Nanobody variants against a Desulfovibrio vulgaris universal stress protein

The nanobody covered a largely helical surface of a universal stress protein family member from Desulfovibrio vulgaris, where hydrophobic side chains lay beside acidic residues and an arginine. Nothing was measured experimentally: all structures and binding effects were computational predictions.

Target sequence: MKLLVPYDGSPQSDKALDTAVHLAQGMGGAIVVVNVVPDLCLMSEEIPAGDCDAVSRALDMNGSVALHRAGEKLKGSGVEVETVMKSGRIVDSILDVAQERSIDCIVIGAHGRHKALRMLLGSVSSKVAELSSCNVLIVK

Starting nanobody: DVQLQESGGGLVQAGGSLRLSCAASGSSSEILVVGWWRQAPGKEREFVARIHIGGFISLADSVKGRFTISIDSAENTLALQMNRLKPEDTAVYYCFASGDVKYWGQGTQVTVSS

The two are predicted to dock like this:
């Protein structure tokens, strides 16, 4: 059984990762941990190129740090782990990885690092649950 | 489909403060940026402030140190706190949200008298 954990280093994504570890340990499964860096420079012309480059680099660094932390956290767990970094639309990239890696279940936190923005802009976990062809476990 | 509704505009004396709010409703594809633009009479719409996904904030140079952009989780709104207002801040202020699709509010008038 193969689990996908969208991970951004937030407390909620940590909870999702912990849950996925428990599930994988119980059934002899593997985990794929994914971080998605949105491509802000392909957005609207309302964002200057220099500004989107700076924000994109910060998001990329944050994602790399988050994936490194996830890898370290799973050392000694006995669970096979792959980390994946994607650039693109967040929901689409998660679903693409789920298909590409033949994921059986997506284990995702109810909120991410951007909780306040989620309240205004909608939820990644809700959209993943809506559009996913495989099972989705939302961890609260 | 997202609908944006501004509130909090009005008339204020120079040196005063005003807080704008923007309520969002509906659902859409991914939104990666929210913020404020303004348009003074006879001028083009200009950037004021924005919050990127990831929480990164950008402000126009003309408002740095005076304006603060935030998301008010208690009210579930995008807020613009405007302090030390000047007559040149007089404009219609628009809330926007952008990603695959752009959404604009109808605008709220801010008038700063000397």
């Amino acid at each position: 059984m193969k689990l996908l954990v969208p991970y951004d280093g937030s407390p909620q994504s940590d909870k999702a990762l912990d849950t996925a570890v428990h599930l994988a340990q119980g059934m002899g499964g593997a985990i794929v941990v994914v971080n998605v860096v949105p491509d802000l420079c392909l957005m609207s012309e309302e964002i200057p190129a220099g500004d989107c480059d700076a924000v994109s680099r910060a998001l990329d660094m944050n994602g790399s740090v988050a994936l490194h932390r996830a890898g370290e956290k799973l050392k000694g767990s006995g669970v096979e782990v792959e980390t994946v970094m994607k650039s693109g639309r967040i929901v689409d990239s998660i679903l693409d990885v789920a298909q590409e890696r033949s994921i059986d279940c997506i284990v995702i936190g109810a909120h991410g690092r951007h909780k306040a923005l989620r309240m205004l802009l909608g939820s990644v976990s809700s959209k993943v649950a809506e559009l996913s062809s495989c099972n989705v476990l939302i961890v609260k | 489909d997202v609908q944006l509704q501004e509130s909090g505009g009005g008339l204020v004396q120079a040196g005063g403060s005003l807080r704008l709010s923007c309520a969002a409703s509906g659902s859409s594809s991914e939104i990666l940026v929210v913020g404020w633009w303004r348009q003074a009479p006879g001028k083009e719409r200009e950037f004021v402030a924005r919050i990127h996904i990831g929480g990164f904030i950008s402000l126009a140079d003309s408002v740095k140190g005076r304006f603060t952009i935030s998301i008010d989780s208690a009210e579930n709104t995008l807020a613009l706190q405007m302090n030390r207002l000047k007559p040149e801040d007089t404009a219609v202020y628009y809330c926007f949200a952008s990603g695959d699709v752009k959404y604009w509010g109808q605008g709220t008038q801010v008038t700063v008298s000397s």

Numbering is sequential along each chain, not by an antibody scheme. Every swap was in the nanobody, and each variant was compared with the parent sequence, the best design up to that point.

Variant 1. Aspartate 100 to glutamate lengthened a CDR3 side chain that formed a salt bridge with target Arg89. Predicted binding was about unchanged, and the parent sequence stayed. Glu100 kept the bridge and added packing on Arg89, suggesting that either acid could reach it.

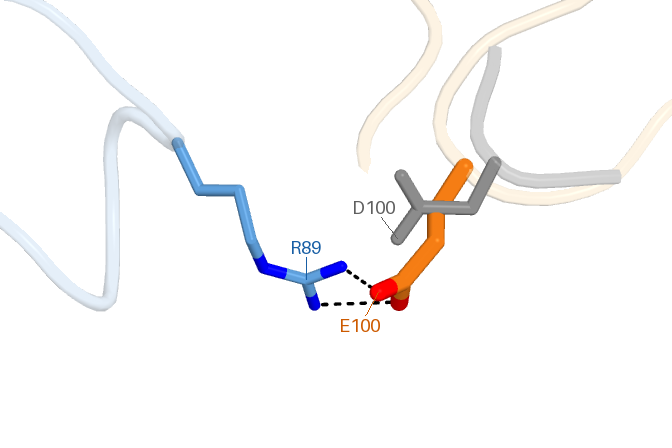
Aspartate 100 to glutamate beside Arg89, with the old side chain gray, the new one orange and target residues blue. Here and below, any dashes link polar atoms that lie close in one sampled model; the text goes by what most predictions agree on, which may be fewer bonds.

Variant 2. Isoleucine 31 to tyrosine and leucine 32 to phenylalanine in CDR1 came with glycine 54 to tyrosine in CDR2. On the target, Ile31 had touched Leu121, Leu32 had rested on Pro38, Leu40 and Met43, and the Gly54 backbone had hydrogen-bonded to His114. The variant was a poorer predicted binder and was dropped. It could not be placed reliably on the target. Three added rings may have crowded the interface, but no single swap could be blamed.

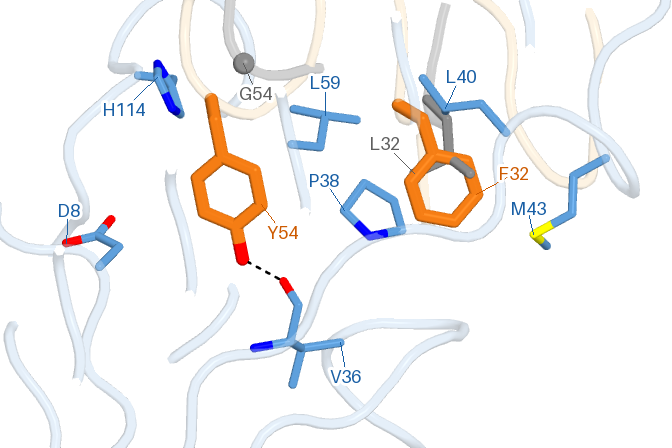
Glycine 54 to tyrosine and leucine 32 to phenylalanine, with target Pro38, Leu40, Met43, Leu59 and His114.

Variant 3. Serine 29 to asparagine in CDR1 joined histidine 52 to phenylalanine and serine 58 to arginine in CDR2. Ser29 had no stable contact, His52 lay against target Ile47 and Val55, and Ser58 grazed target Asp51. This much better predicted binder became the parent sequence. Asn29 also lacked a stable contact, Phe52 kept both hydrophobic partners, and Arg58 packed against Asp51 and formed a salt bridge with it. A less polar ring and a new charge pair were plausible contributors, though this variant could not separate them.

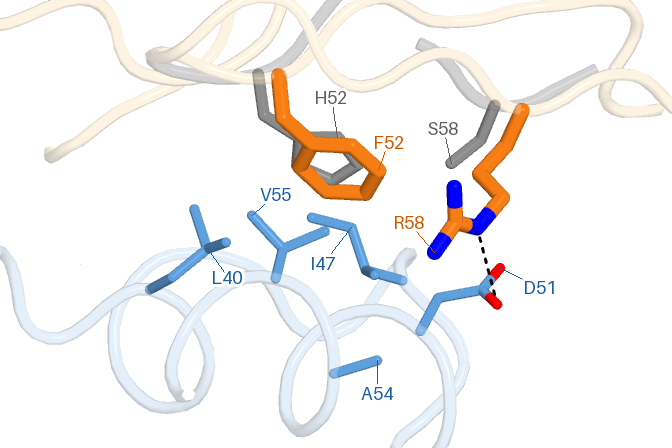
Histidine 52 to phenylalanine and serine 58 to arginine, with target Ile47, Asp51 and Val55.

Variant 4. Glutamate 30 to glutamine neutralized a CDR1 residue that packed on target Arg89 and Ile90 and hydrogen-bonded to the backbones of Ile90 and Val91. The result was a comparable predicted binder and was not kept. Gln30 retained only the bond to Ile90, so the charge and other contacts appeared dispensable.

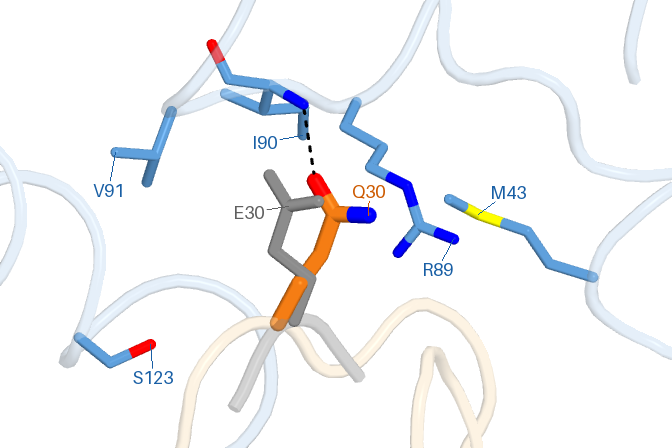
Glutamate 30 to glutamine, with target Arg89, Ile90 and Val91.

Variant 5. Arginine 58 to alanine removed the side chain that paired with target Asp51. A poorer predicted binder resulted, and Arg58 stayed. Ala58 made no lasting contact. Nanobody Arg50 took up a salt bridge with Asp51 and framework Asn76 touched target Met119, but these apparently did not compensate. The long, positive side chain at 58 therefore seemed useful in its own right.

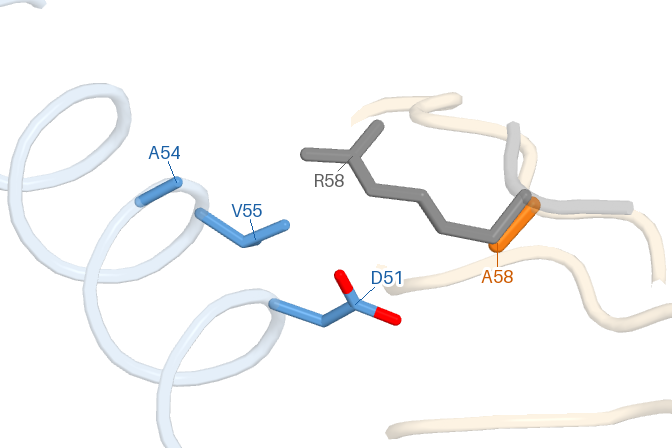
Arginine 58 to alanine, with target Asp51, Ala54 and Val55.

Variant 6. Phenylalanine 96 to histidine changed a CDR3 residue with no consistent target contact. The variant was a better predicted binder and became the parent sequence. His96 only brushed target Glu46, while framework Ala24 gained packing on target Met119. A polar ring may have suited the acidic neighbor better, although such sparse contacts explained little.

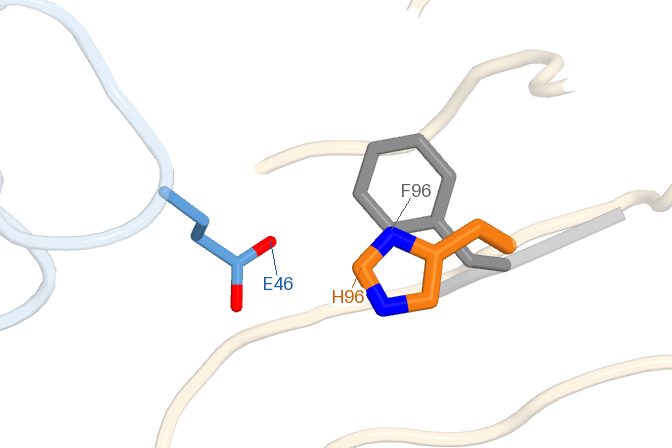
Phenylalanine 96 to histidine beside target Glu46.

Variant 7. Phenylalanine 52 to histidine and arginine 58 to serine were combined with aspartate 100 to glutamate. The old residues had engaged target Ile47 and Val55, Asp51, and Arg89, respectively. This was a much poorer predicted binder and was discarded. His52 and Glu100 kept those partners, but Ser58 lost the salt bridge. Nanobody Ala24 moved from target Met119 to Leu121, and nanobody Ile53 gained target His114 and Leu117. Since Glu100 alone had been neutral, the two CDR2 reversions probably caused the loss.

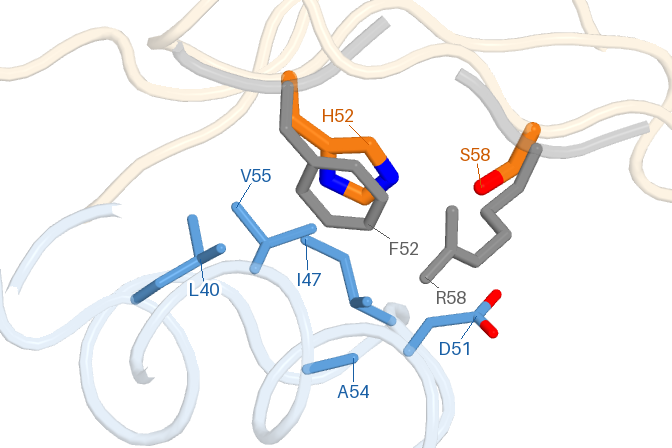
Phenylalanine 52 to histidine and arginine 58 to serine, with target Ile47, Asp51 and Val55.

Variant 8. Aspartate 100 to glutamate, at the salt bridge with target Arg89, was tried alone in the current parent sequence. It gave an equivalent predicted binder and was not adopted. Glu100 again bridged to and packed on Arg89. Nanobody Ala24 lost target Met119 at no evident cost, suggesting that this contact mattered little.

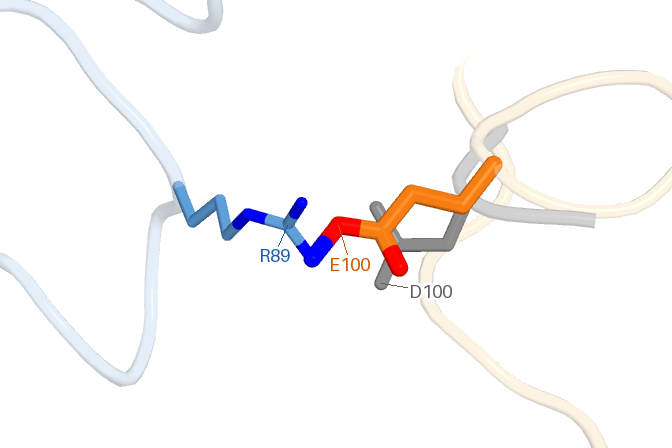
Aspartate 100 to glutamate beside target Arg89.

Variant 9. Phenylalanine 56 to asparagine replaced a CDR2 ring lying across target Val55, Ala58 and Leu59. The swap made a poorer predicted binder, so Phe56 remained. Asn56 reached only Val55, and the Ala24 contact with target Met119 disappeared. A small amide was probably a poor cover for this hydrophobic helix face.

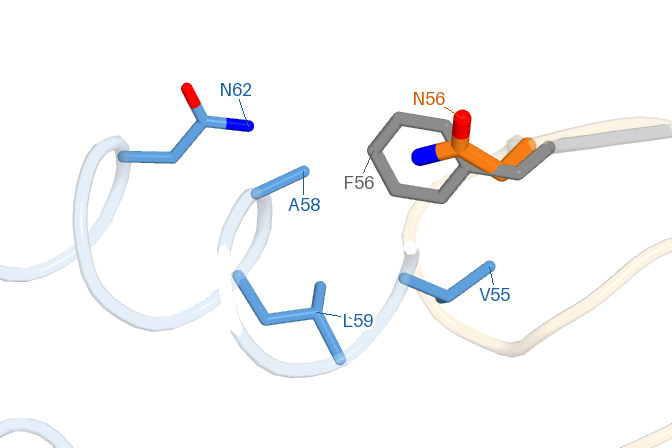
Phenylalanine 56 to asparagine, with target Val55, Ala58 and Leu59.

Variant 10. Serine 98 to arginine enlarged a CDR3 residue that had only skimmed target Glu46. The variant, a better predicted binder, became the parent sequence. Arg98 formed salt bridges with target Glu45 and Glu46 and packed on Met43 and Glu46, while nanobody His96 settled against Glu46. Arginine likely suited the site because its tip matched the acids and its long stem could rest on methionine.

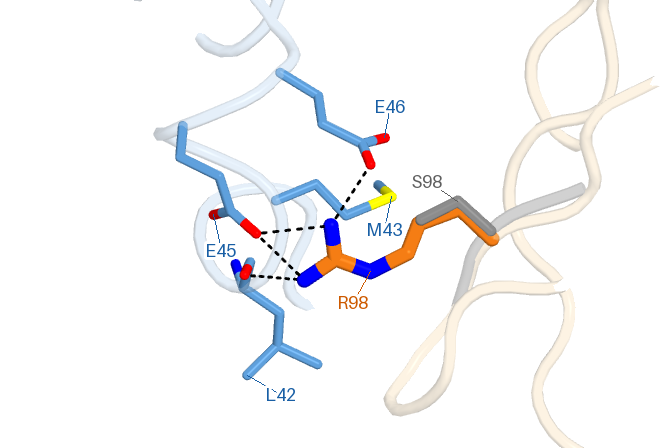
Serine 98 to arginine, with target Met43, Glu45 and Glu46.

Variant 11. Phenylalanine 52 to tryptophan enlarged the ring against target Ile47 and Val55. It yielded a poorer predicted binder and was set aside. Trp52 additionally touched target Leu40, Met43, Asp51 and Cys52. Nanobody Arg50 traded its hydrogen bond to the target Glu46 backbone for contacts with Ile47 and Asp51, and His96 lost its packing on Glu46. The extra bulk may have displaced useful neighboring interactions.

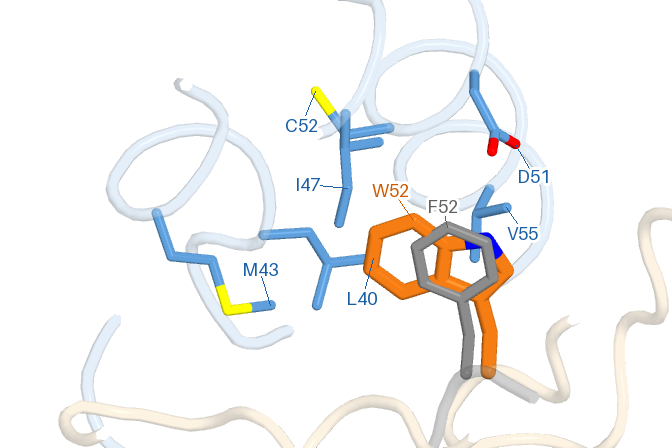
Phenylalanine 52 to tryptophan, with target Leu40, Met43, Ile47, Asp51, Cys52 and Val55.

Variant 12. Glycine 54 to glutamate added a charged side chain where CDR2 had lightly touched target Leu59. The outcome was a much poorer predicted binder, and glycine stayed. Glu54 packed on target Leu59 and His114, and nanobody Ala24 gained target Leu120. Charge beside a leucine may have been costly, or the loop may have needed glycine's small size and flexibility, which would also fit variant 2.

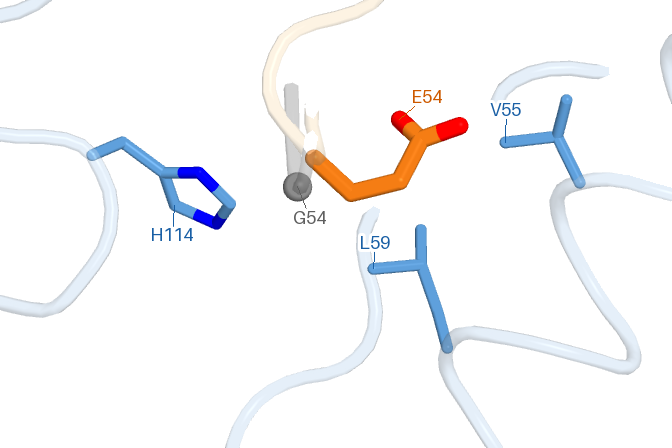
Glycine 54 to glutamate, with target Val55, Leu59 and His114.

Variant 13. Phenylalanine 52 to tyrosine added a hydroxyl to the ring contacting target Ile47 and Val55. This was a poorer predicted binder and was not retained. Tyr52 kept both contacts and also touched and hydrogen-bonded to target Asp51. The new bond perhaps failed to repay the cost of burying a polar group.

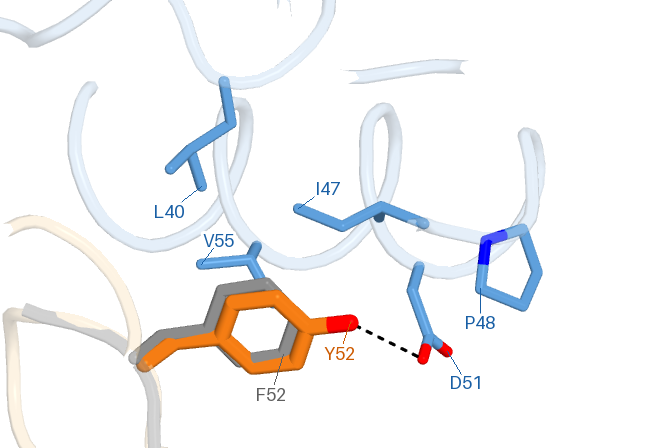
Phenylalanine 52 to tyrosine, with target Ile47, Asp51 and Val55.

Variant 14. Phenylalanine 52 to valine put a short, branched side chain in place of the ring on target Ile47 and Val55. The variant was a much poorer predicted binder, leaving the parent sequence in place. Val52 touched target Leu40 and Ile47 but missed Val55. Nearby contacts shifted: nanobody Val33 left target Met43 for Glu46 and Ile47, Arg58 lost its packing on Asp51, and Arg98 lost its bridge to Glu45. Hydrophobicity apparently was not enough without the ring's reach.

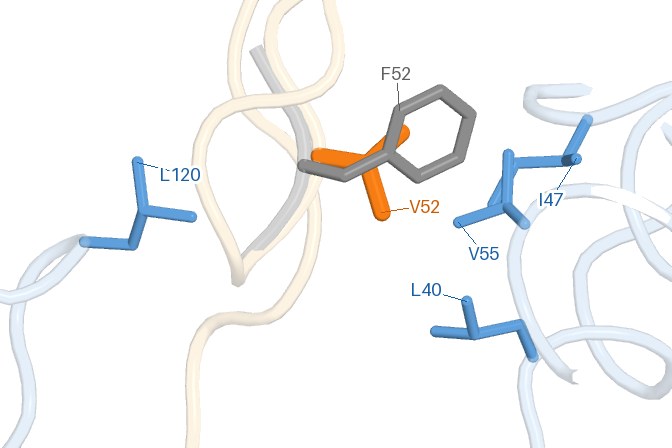
Phenylalanine 52 to valine, with target Leu40, Ile47 and Val55.

Variant 15. Serine 28 to phenylalanine and valine 34 to leucine in CDR1 accompanied phenylalanine 52 to tyrosine. Ser28 had grazed target Gly122, Val34 had no stable contact, and Phe52 lay on target Ile47 and Val55. The combination was a poorer predicted binder and was dropped. The Phe28 backbone hydrogen-bonded to target Ser123, Leu34 reached Leu120, and Tyr52 again bonded to Asp51, while nanobody Val33 lost target Met43. Tyr52 alone had been unfavorable and might account for the loss, leaving the CDR1 swaps unresolved.

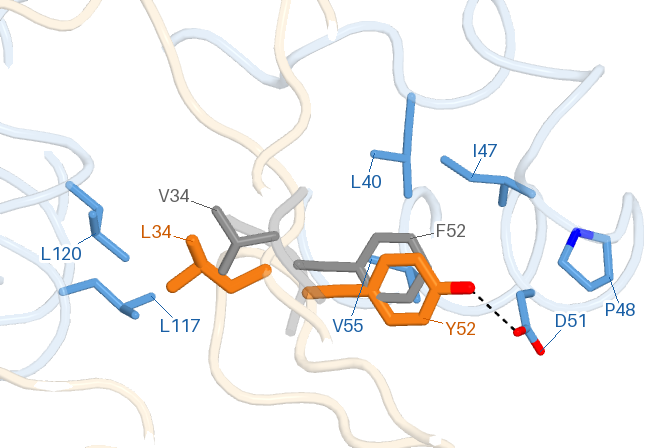
Phenylalanine 52 to tyrosine and valine 34 to leucine, with target Ile47, Asp51, Val55 and Leu120.

The best design was variant 10, carrying Asn29, Phe52, Arg58, His96 and Arg98. It was a much better predicted binder than the starting nanobody, with a moderately confident modelled interface.

Final nanobody: DVQLQESGGGLVQAGGSLRLSCAASGSSNEILVVGWWRQAPGKEREFVARIFIGGFIRLADSVKGRFTISIDSAENTLALQMNRLKPEDTAVYYCHARGDVKYWGQGTQVTVSS

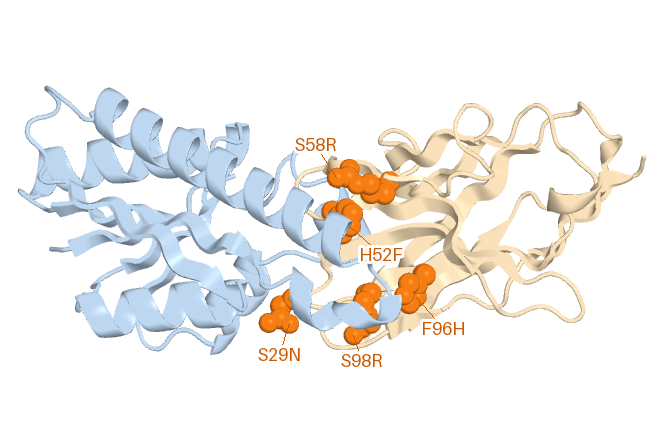
The final complex, with the target pale blue, the nanobody pale orange and side chains differing from the start as orange spheres.

The predictions favored nonpolar rings on the target's hydrophobic patch: Phe52 against Ile47 and Val55, and Phe56 across Val55, Ala58 and Leu59. Around these they favored complementary charges, with Arg58 at target Asp51 and Arg98 at Glu45 and Glu46, supported by polar His96. Nanobody Lys102 also paired with those glutamates and Leu32 covered target Pro38, Leu40 and Met43, though neither was changed alone. Either acid at position 100 served target Arg89, and position 30 accepted glutamate or glutamine. The predictions argued against smaller, bulkier or more polar residues at 52, shortening 56 or 58, and replacing Gly54 with a large or charged residue. Extra contacts alone did not make a better predicted binder.